The target is a post-transcriptional regulator from Vagococcus carniphilus, or possibly one domain of that protein.

Target sequence: MTKISRTKRWLLKSVVKDWLNNLASNGYQGVTENDVWEYLCEYRWKKSSPETIALIKEDIEKMTPNEFFDYQQMKAMMTNDCQNIDDLM

The site combines a loop running from Gly27 to Thr32, the nearby Asp35, and a helical surface that includes Phe69, Asp70, Gln73 and Met77. The binder is a 117-residue nanobody, numbered sequentially along its chain rather than by an antibody scheme.

Starting design: EVQLVESGGGLVQPGGSLRLSCVGSGRYFRNGAIGWYRQAPGQEPEFLARILGGRIAQYADSVKGRFTISRDLAKSTVYLQMDYLKPEDTAVYYCNADIRMRGYDAWGQGTQVTVSS

Predicted starting complex, target first:
């Protein structure tokens, strides 16, 4: 799992916002910057991130909506299994 | 296996509203991507909206601003709120569960919506 410093998050904030704006213009709603950072740090860059800010920017710009939504669907299926136990109460 | 049942269709006047419901069962329904499509006679099916993970949604341009998709996880139900309905919204409306990780789709039987004076 790769952790991204608060400083790097600030430096890359505009790249993430631009990606989200393009996503929104294609009809998507409800995706936050934190959703993007979670995907990057916990899944896409689980083993290692690109070494430089320029390479990180390029990788974010290559990220497709389908890759991101596949992660969101996988995460949702893993998370809600525990809630079903509580519903049986 | 995923089973889906649509309801809430009917006859409504232009400018009116309807809320469709899709009740489903199974883990893939509760957690997966659930969408709405419609098909008018002699037309290809048209994507309307989908919801992923309970809060992330995508809308077709043709219905953006008029239709709203939502999910009630406790009731295993996905809703399509349709406002400002027009005669061209007349169609059979289908609920779909898209499970891309498994290459598998499930469809309901459809509910008729008719917008007419």
């Amino acid at each position: 799992m790769t952790k991204i410093s608060r400083t790097k998050r600030w430096l890359l904030k505009s790249v993430v916002k631009d990606w989200l704006n393009n996503l929104a213009s294609n009809g998507y709603q409800g995706v936050t910057e934190n959703d993007v950072w979670e995907y990057l740090c916990e899944y896409r860059w689980k083993k290692s991130s690109p070494e430089t800010i320029a390479l990180i920017k390029e990788d974010i710009e290559k990220m497709t909506p389908n890759e991101f939504f596949d992660y969101q669907q996988m995460k949702a299926m893993m998370t809600n299994d525990c809630q079903n136990i509580d519903d049986l109460m | 296996e995923v089973q889906l049942v649509e309801s809430g269709g009917g006859l409504v006047q232009p400018g009116g509203s309807l809320r469709l419901s899709c009740v489903g069962s199974g883990r893939y329904f509760r957690n997966g991507a659930i969408g709405w499509y419609r098909q008018a006679p002699g037309q290809e099916p048209e994507f309307l909206a989908r919801i992923l993970g309970g809060r992330i949604a995508q809308y077709a341009d043709s219905v953006k601003g008029r239709f709203t998709i939502s999910r009630d996880l406790a009731k295993s139900t996905v809703y399509l709120q349709m406002d400002y309905l027009k005669p061209e919204d007349t169609a059979v409306y289908y609920c779909n569960a898209d499970i891309r990780m498994r290459g598998y789709d499930a469809w309901g039987q459809g509910t008729q919506v008719t917008v007419s004076s």

All structures and binding outcomes described here come from computation, not experiment. Each candidate is compared with the baseline, the best design up to that point. Mutations are always in the binder.

## Candidate 1

Mutating arginine 55 to serine and isoleucine 99 to leucine gives a predicted loss. In CDR2, Arg55 forms a salt bridge with target Asp35 and a hydrogen bond to the target's Gly30 backbone, while Ile99 in CDR3 has no stable contact. The candidate cannot be placed reliably, but short, uncharged serine is unlikely to replace that bridge.

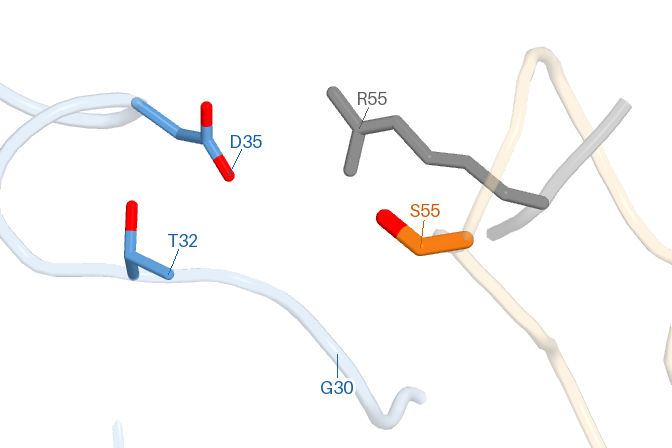
Arginine 55 to serine near target Gly30, Thr32 and Asp35, with the old side chain gray, the new orange and the target blue. The close-ups each come from a single predicted structure, whose polar contacts are dashed; the text follows the consensus of the predictions, so the two can differ.

## Candidate 2

With glycine 53 to leucine, tyrosine 59 to tryptophan and arginine 100 to serine, predicted binding is reduced. Of the original residues, only Tyr59 is firmly engaged, lying against target Gln29 and bonding backbone to backbone with target Gly27. Added bulk in CDR2 may disturb this pairing, although no dependable model shows it.

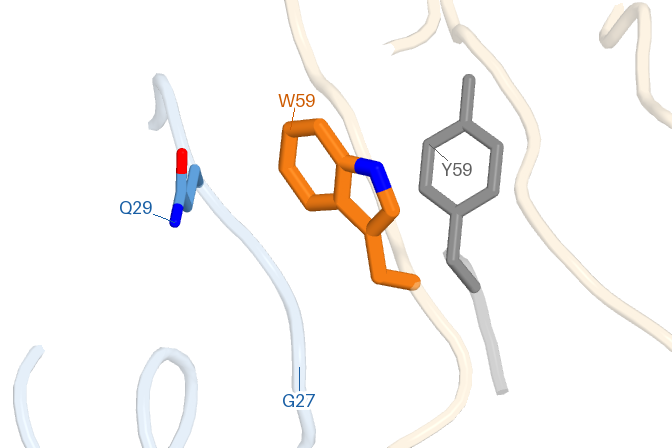
Tyrosine 59 to tryptophan beside target Gly27 and Gln29.

## Candidate 3

Leucine 52 to isoleucine, alanine 57 to glutamine and arginine 100 to leucine leave predicted binding essentially unchanged. Ile52 retains target Phe69 and Gln73 but not Gln72, and Gln57 keeps the backbone bond to target Gln29. Leu100 settles against target Asp70, Gln73 and Met77, perhaps offsetting the loss of binder Arg50's hydrogen bond to target Tyr28. The baseline stays.

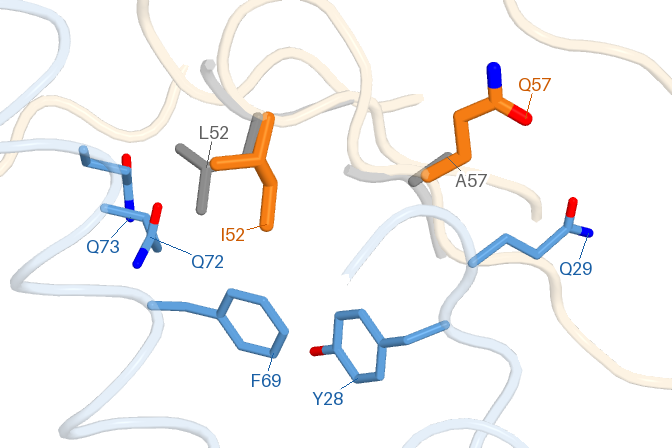
Leucine 52 to isoleucine and alanine 57 to glutamine, with target Gln29, Phe69, Gln72 and Gln73.

## Candidate 4

Asparagine 31 to serine, alanine 33 to valine and alanine 57 to threonine make little predicted difference and are not retained. In CDR1, Ser31 still meets target Ala76 and Met77 but gives up the hydrogen bond to target Asn80. Val33 only grazes target Gln73, as alanine does, and Thr57 preserves its backbone bond. Binder residues 100 and 101 gain backbone bonds to Gln73, possibly in compensation.

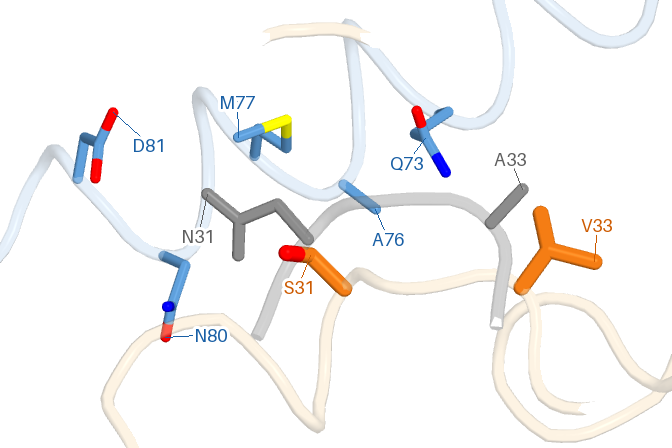
Asparagine 31 to serine and alanine 33 to valine, with target Gln73, Ala76, Met77 and Asn80.

## Candidate 5

Asparagine 31 to isoleucine with glutamine 58 to tyrosine brings a predicted loss. Both original amides make hydrogen bonds, Asn31 to target Asn80 and Gln58 to target Tyr28. Since serine at 31 drops its bond in a tolerated candidate, crowding is a plausible alternative cause, but the binding geometry is too uncertain to tell.

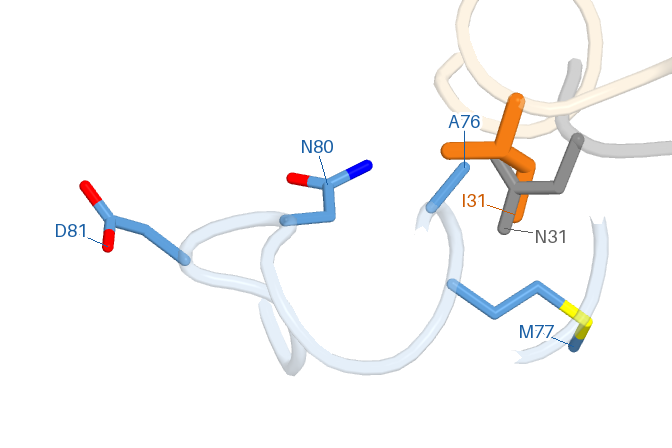
Asparagine 31 to isoleucine near target Ala76, Met77 and Asn80.

## Candidate 6

Combining alanine 33 to arginine with isoleucine 56 to valine reduces predicted binding. Ile56 rests against target Val31, Phe69 and Gln72, a largely hydrophobic patch that valine may fill less well. Arginine could also be too long beside target Gln73. Without a trustworthy complex, both explanations remain conjecture.

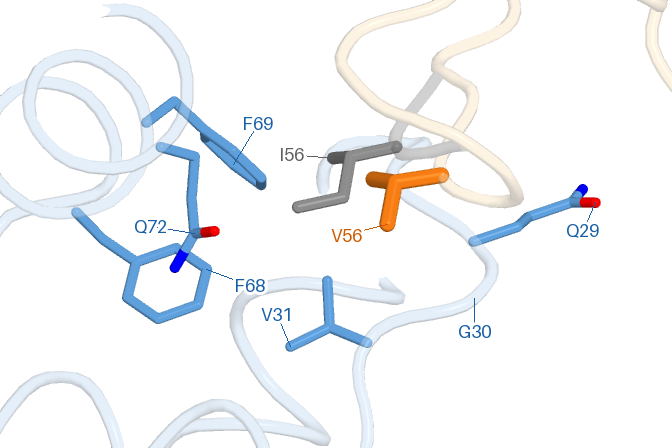
Isoleucine 56 to valine among target Val31, Phe69 and Gln72.

## Candidate 7

Arginine 27 to serine, tyrosine 28 to phenylalanine and isoleucine 56 to arginine yield a predicted loss. Binder Arg27 and Tyr28 both lean on target Met77, while the third mutation introduces charge beside target Val31 and Phe69. Burying that charge could be costly, though no convincing arrangement emerges.

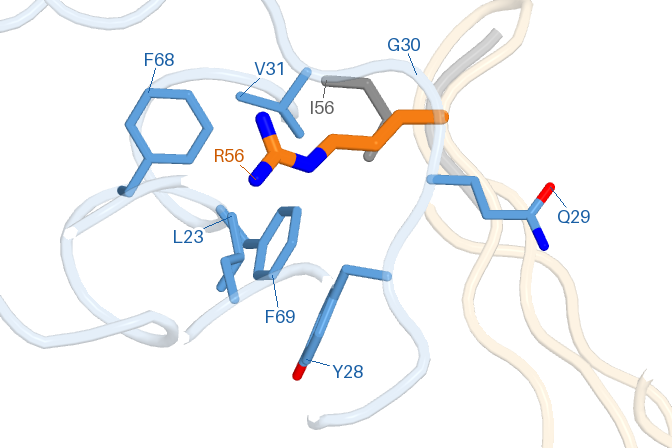
Isoleucine 56 to arginine, overlaid on the earlier design's pose, near target Val31, Phe68 and Phe69.

## Candidate 8

Alanine 57 to threonine and aspartate 98 to asparagine produce a predicted gain, and both enter the baseline. The two positions keep their backbone bonds, to target Gln29 and Gln73 respectively. Binder Arg100 now reaches target Asn66 and binder Met101 meets target Asp70, although the Arg50 bond disappears. Removing a negative charge may help CDR3 approach the acidic Asp70, but neither mutation is tested alone.

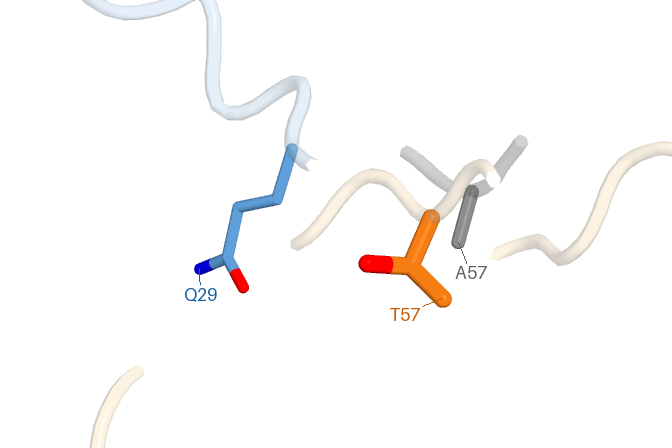
Alanine 57 to threonine beside target Gln29.

## Candidate 9

After asparagine 31 to alanine, arginine 55 to lysine and arginine 102 to leucine, predicted binding is improved, and all three are carried forward. Ala31 keeps target Ala76 and Met77 without bonding to Asn80. Lys55 keeps the salt bridge to target Asp35 without bonding to Gly30, and Leu102 remains peripheral. Binder Tyr59 leaves target Gln29, while Arg100 gains a backbone bond to target Gln73. These mixed changes do not clearly explain the gain.

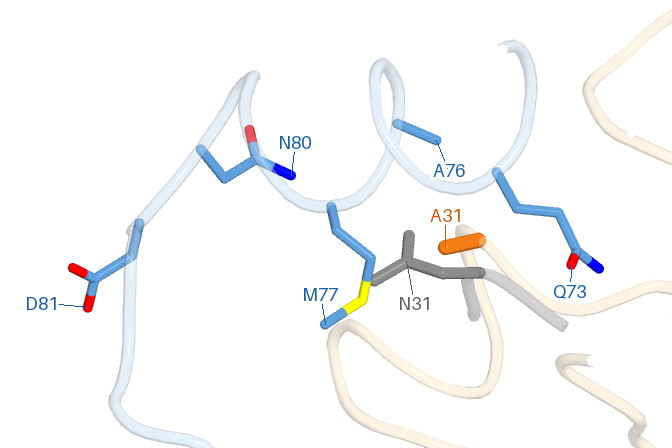
Asparagine 31 to alanine near target Ala76, Met77 and Asn80.

## Candidate 10

A change of arginine 100 to threonine and methionine 101 to leucine results in a predicted loss. By now Arg100 touches target Asn66, forms a salt bridge with Asp70 and bonds through its backbone to Gln73. Threonine keeps only the last, and Leu101 holds target Asp70 but loses Met74. The shorter side chains probably cover this helix less well.

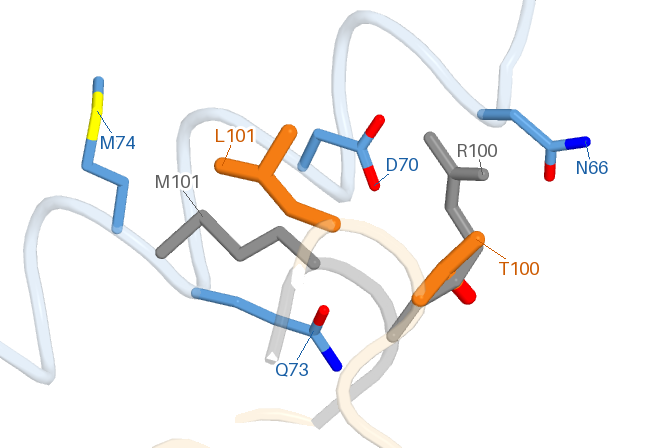
Arginine 100 to threonine and methionine 101 to leucine, with target Asn66, Asp70, Gln73 and Met74.

## Candidate 11

Threonine 57 to leucine with arginine 100 to glycine causes a large predicted loss. Leu57 maintains the backbone bond to target Gln29, whereas Gly100 merely brushes target Gln73, from which binder Ile99 also withdraws. The loss of the salt bridge and a more flexible CDR3 are the likelier causes.

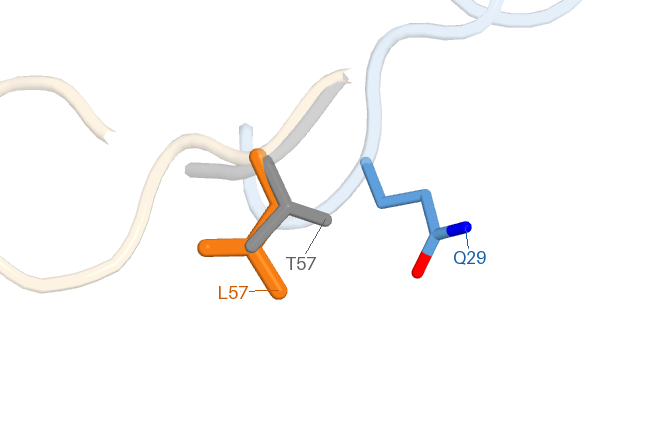
Threonine 57 to leucine beside target Gln29.

## Candidate 12

When the mutations are leucine 52 to serine and leucine 102 to glycine, predicted binding is sharply reduced. Leu52 lies against target Phe69 and Gln73, while Leu102 only skims target Met77. Neither replacement holds a contact, and uncovering the aromatic Phe69 probably matters more.

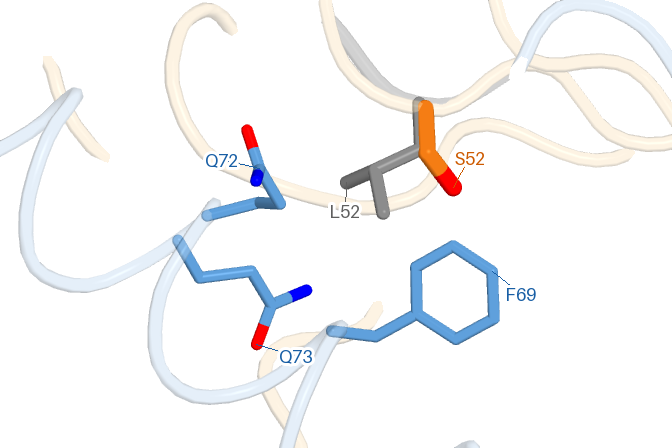
Leucine 52 to serine opposite target Phe69, Gln72 and Gln73.

## Candidate 13

Alanine 33 to threonine and glutamine 58 to lysine give a predicted gain and join the baseline. Threonine's hydroxyl allows a hydrogen bond to target Gln73 where alanine offers only a faint contact. Lys58, like glutamine, bonds to the target's Asn26 backbone and lies along its Gly27 and Tyr28. It loses the hydrogen bond to Tyr28, but binder Arg50 regains one. Either mutation may contribute.

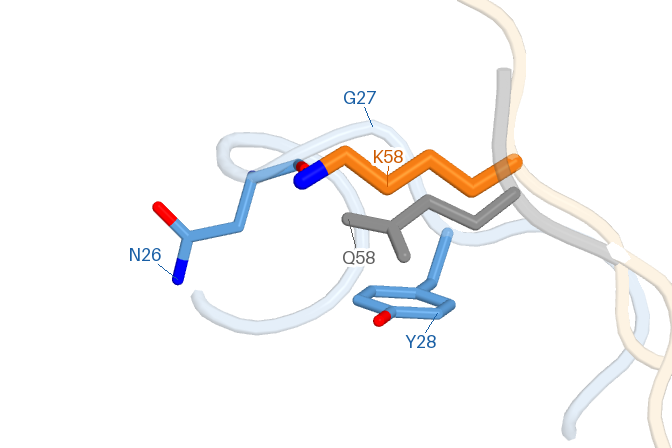
Glutamine 58 to lysine alongside target Asn26, Gly27 and Tyr28.

## Candidate 14

Isoleucine 99 to asparagine together with arginine 100 to glycine leads to a large predicted loss. Both positions retain only marginal contact with target Gln73, and the links to target Asn66 and Asp70 vanish. Binder Asn98 loses its backbone bond and Ala31 leaves target Ala76, suggesting that the loosening spreads beyond the mutated residues.

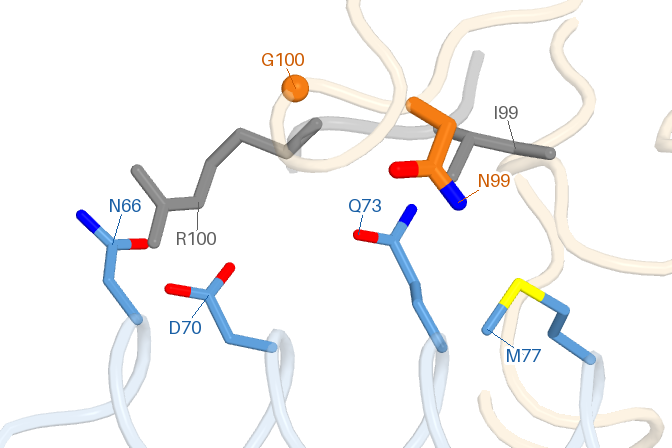
Isoleucine 99 to asparagine and arginine 100 to glycine, with target Asn66, Asp70 and Gln73.

## Candidate 15

With arginine 27 to valine and leucine 52 to serine, predicted binding is greatly reduced. Val27 makes firmer contact with target Met77, but Ser52 again disengages from target Phe69, even as binder Ile56 picks up that ring. The recurrence suggests that position 52 needs hydrophobic bulk.

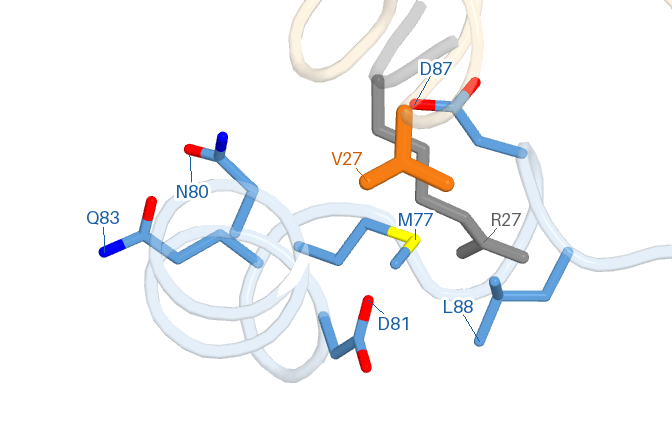
Arginine 27 to valine near target Met77 and Asn80.

## Candidate 16

Alanine 31 to glycine, isoleucine 56 to tryptophan and threonine 57 to asparagine incur a large predicted loss. Gly31 loosens its hold on target Ala76 and Met77, and Asn57 keeps the backbone bond. Trp56 spreads from target Val31 onto Phe69 and Gln72, adding hydrogen bonds to Asp35 and the Gly30 backbone. The contacts do not explain so steep a fall, and a broader footprint evidently need not fit better.

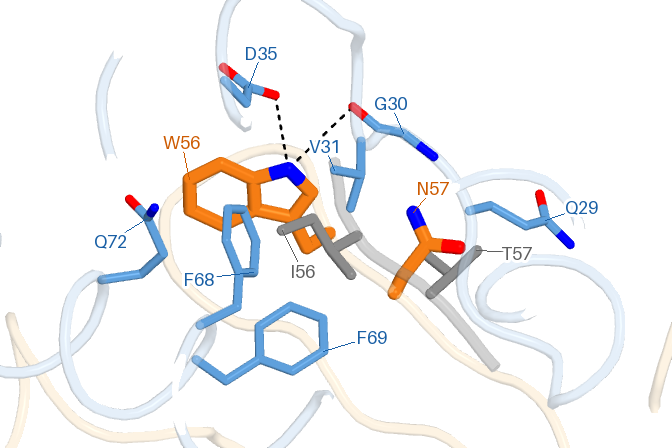
Isoleucine 56 to tryptophan and threonine 57 to asparagine, with target Gln29, Val31, Asp35 and Phe69.

## Candidate 17

Threonine 57 to histidine and arginine 100 to proline reduce predicted binding. His57 keeps its backbone bond and also leans against target Gln29. Proline, lacking both a charge and a backbone amide hydrogen, loses the bonds to target Asp70 and Gln73, which probably outweighs the added contact.

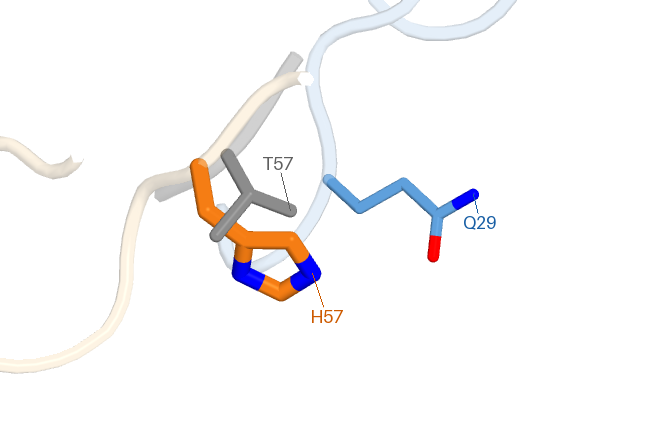
Threonine 57 to histidine beside target Gln29.

## The resulting design

Candidate 13 is the best overall, with a large predicted gain over the start and a moderately confident modelled interface. It carries Ala31, Thr33, Lys55, Thr57, Lys58, Asn98 and Leu102.

Final sequence: EVQLVESGGGLVQPGGSLRLSCVGSGRYFRAGTIGWYRQAPGQEPEFLARILGGKITKYADSVKGRFTISRDLAKSTVYLQMDYLKPEDTAVYYCNANIRMLGYDAWGQGTQVTVSS

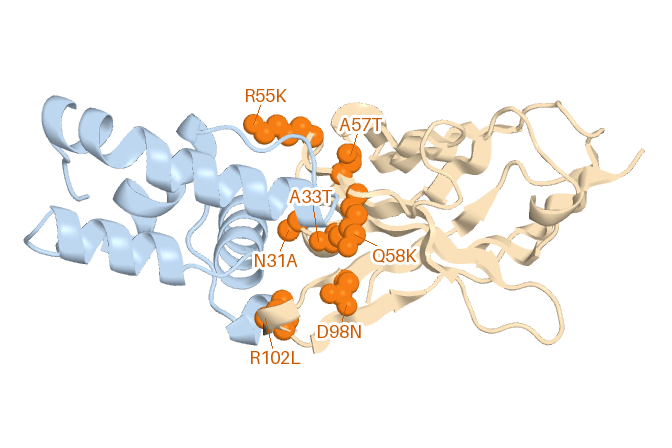
The final complex, with the target pale blue, the binder pale orange and side chains differing from the start as orange spheres.

Because mutations arrive in groups, individual preferences are inferences. Along the target's loop and its neighbouring Asp35, the predictions favor a positive charge at binder position 55, isoleucine at 56 against target Val31, and lysine at 58 along target Tyr28. Position 57 pairs with target Gln29 through its backbone with every side chain modelled there, threonine being the one retained.

On the target's helical face, they favor leucine or isoleucine at binder position 52 against Phe69, a small side chain at 31 against Ala76 and Met77, and threonine at 33 bonding to Gln73. In CDR3, neutral Asn98, hydrophobic Ile99 and Met101, and Arg100 paired with target Asp70 appear to hold the loop on the helix. The choices to avoid are serine at 52 or 55, replacement of Ile56, and glycine or proline at 100, all of which occur only in predicted losses.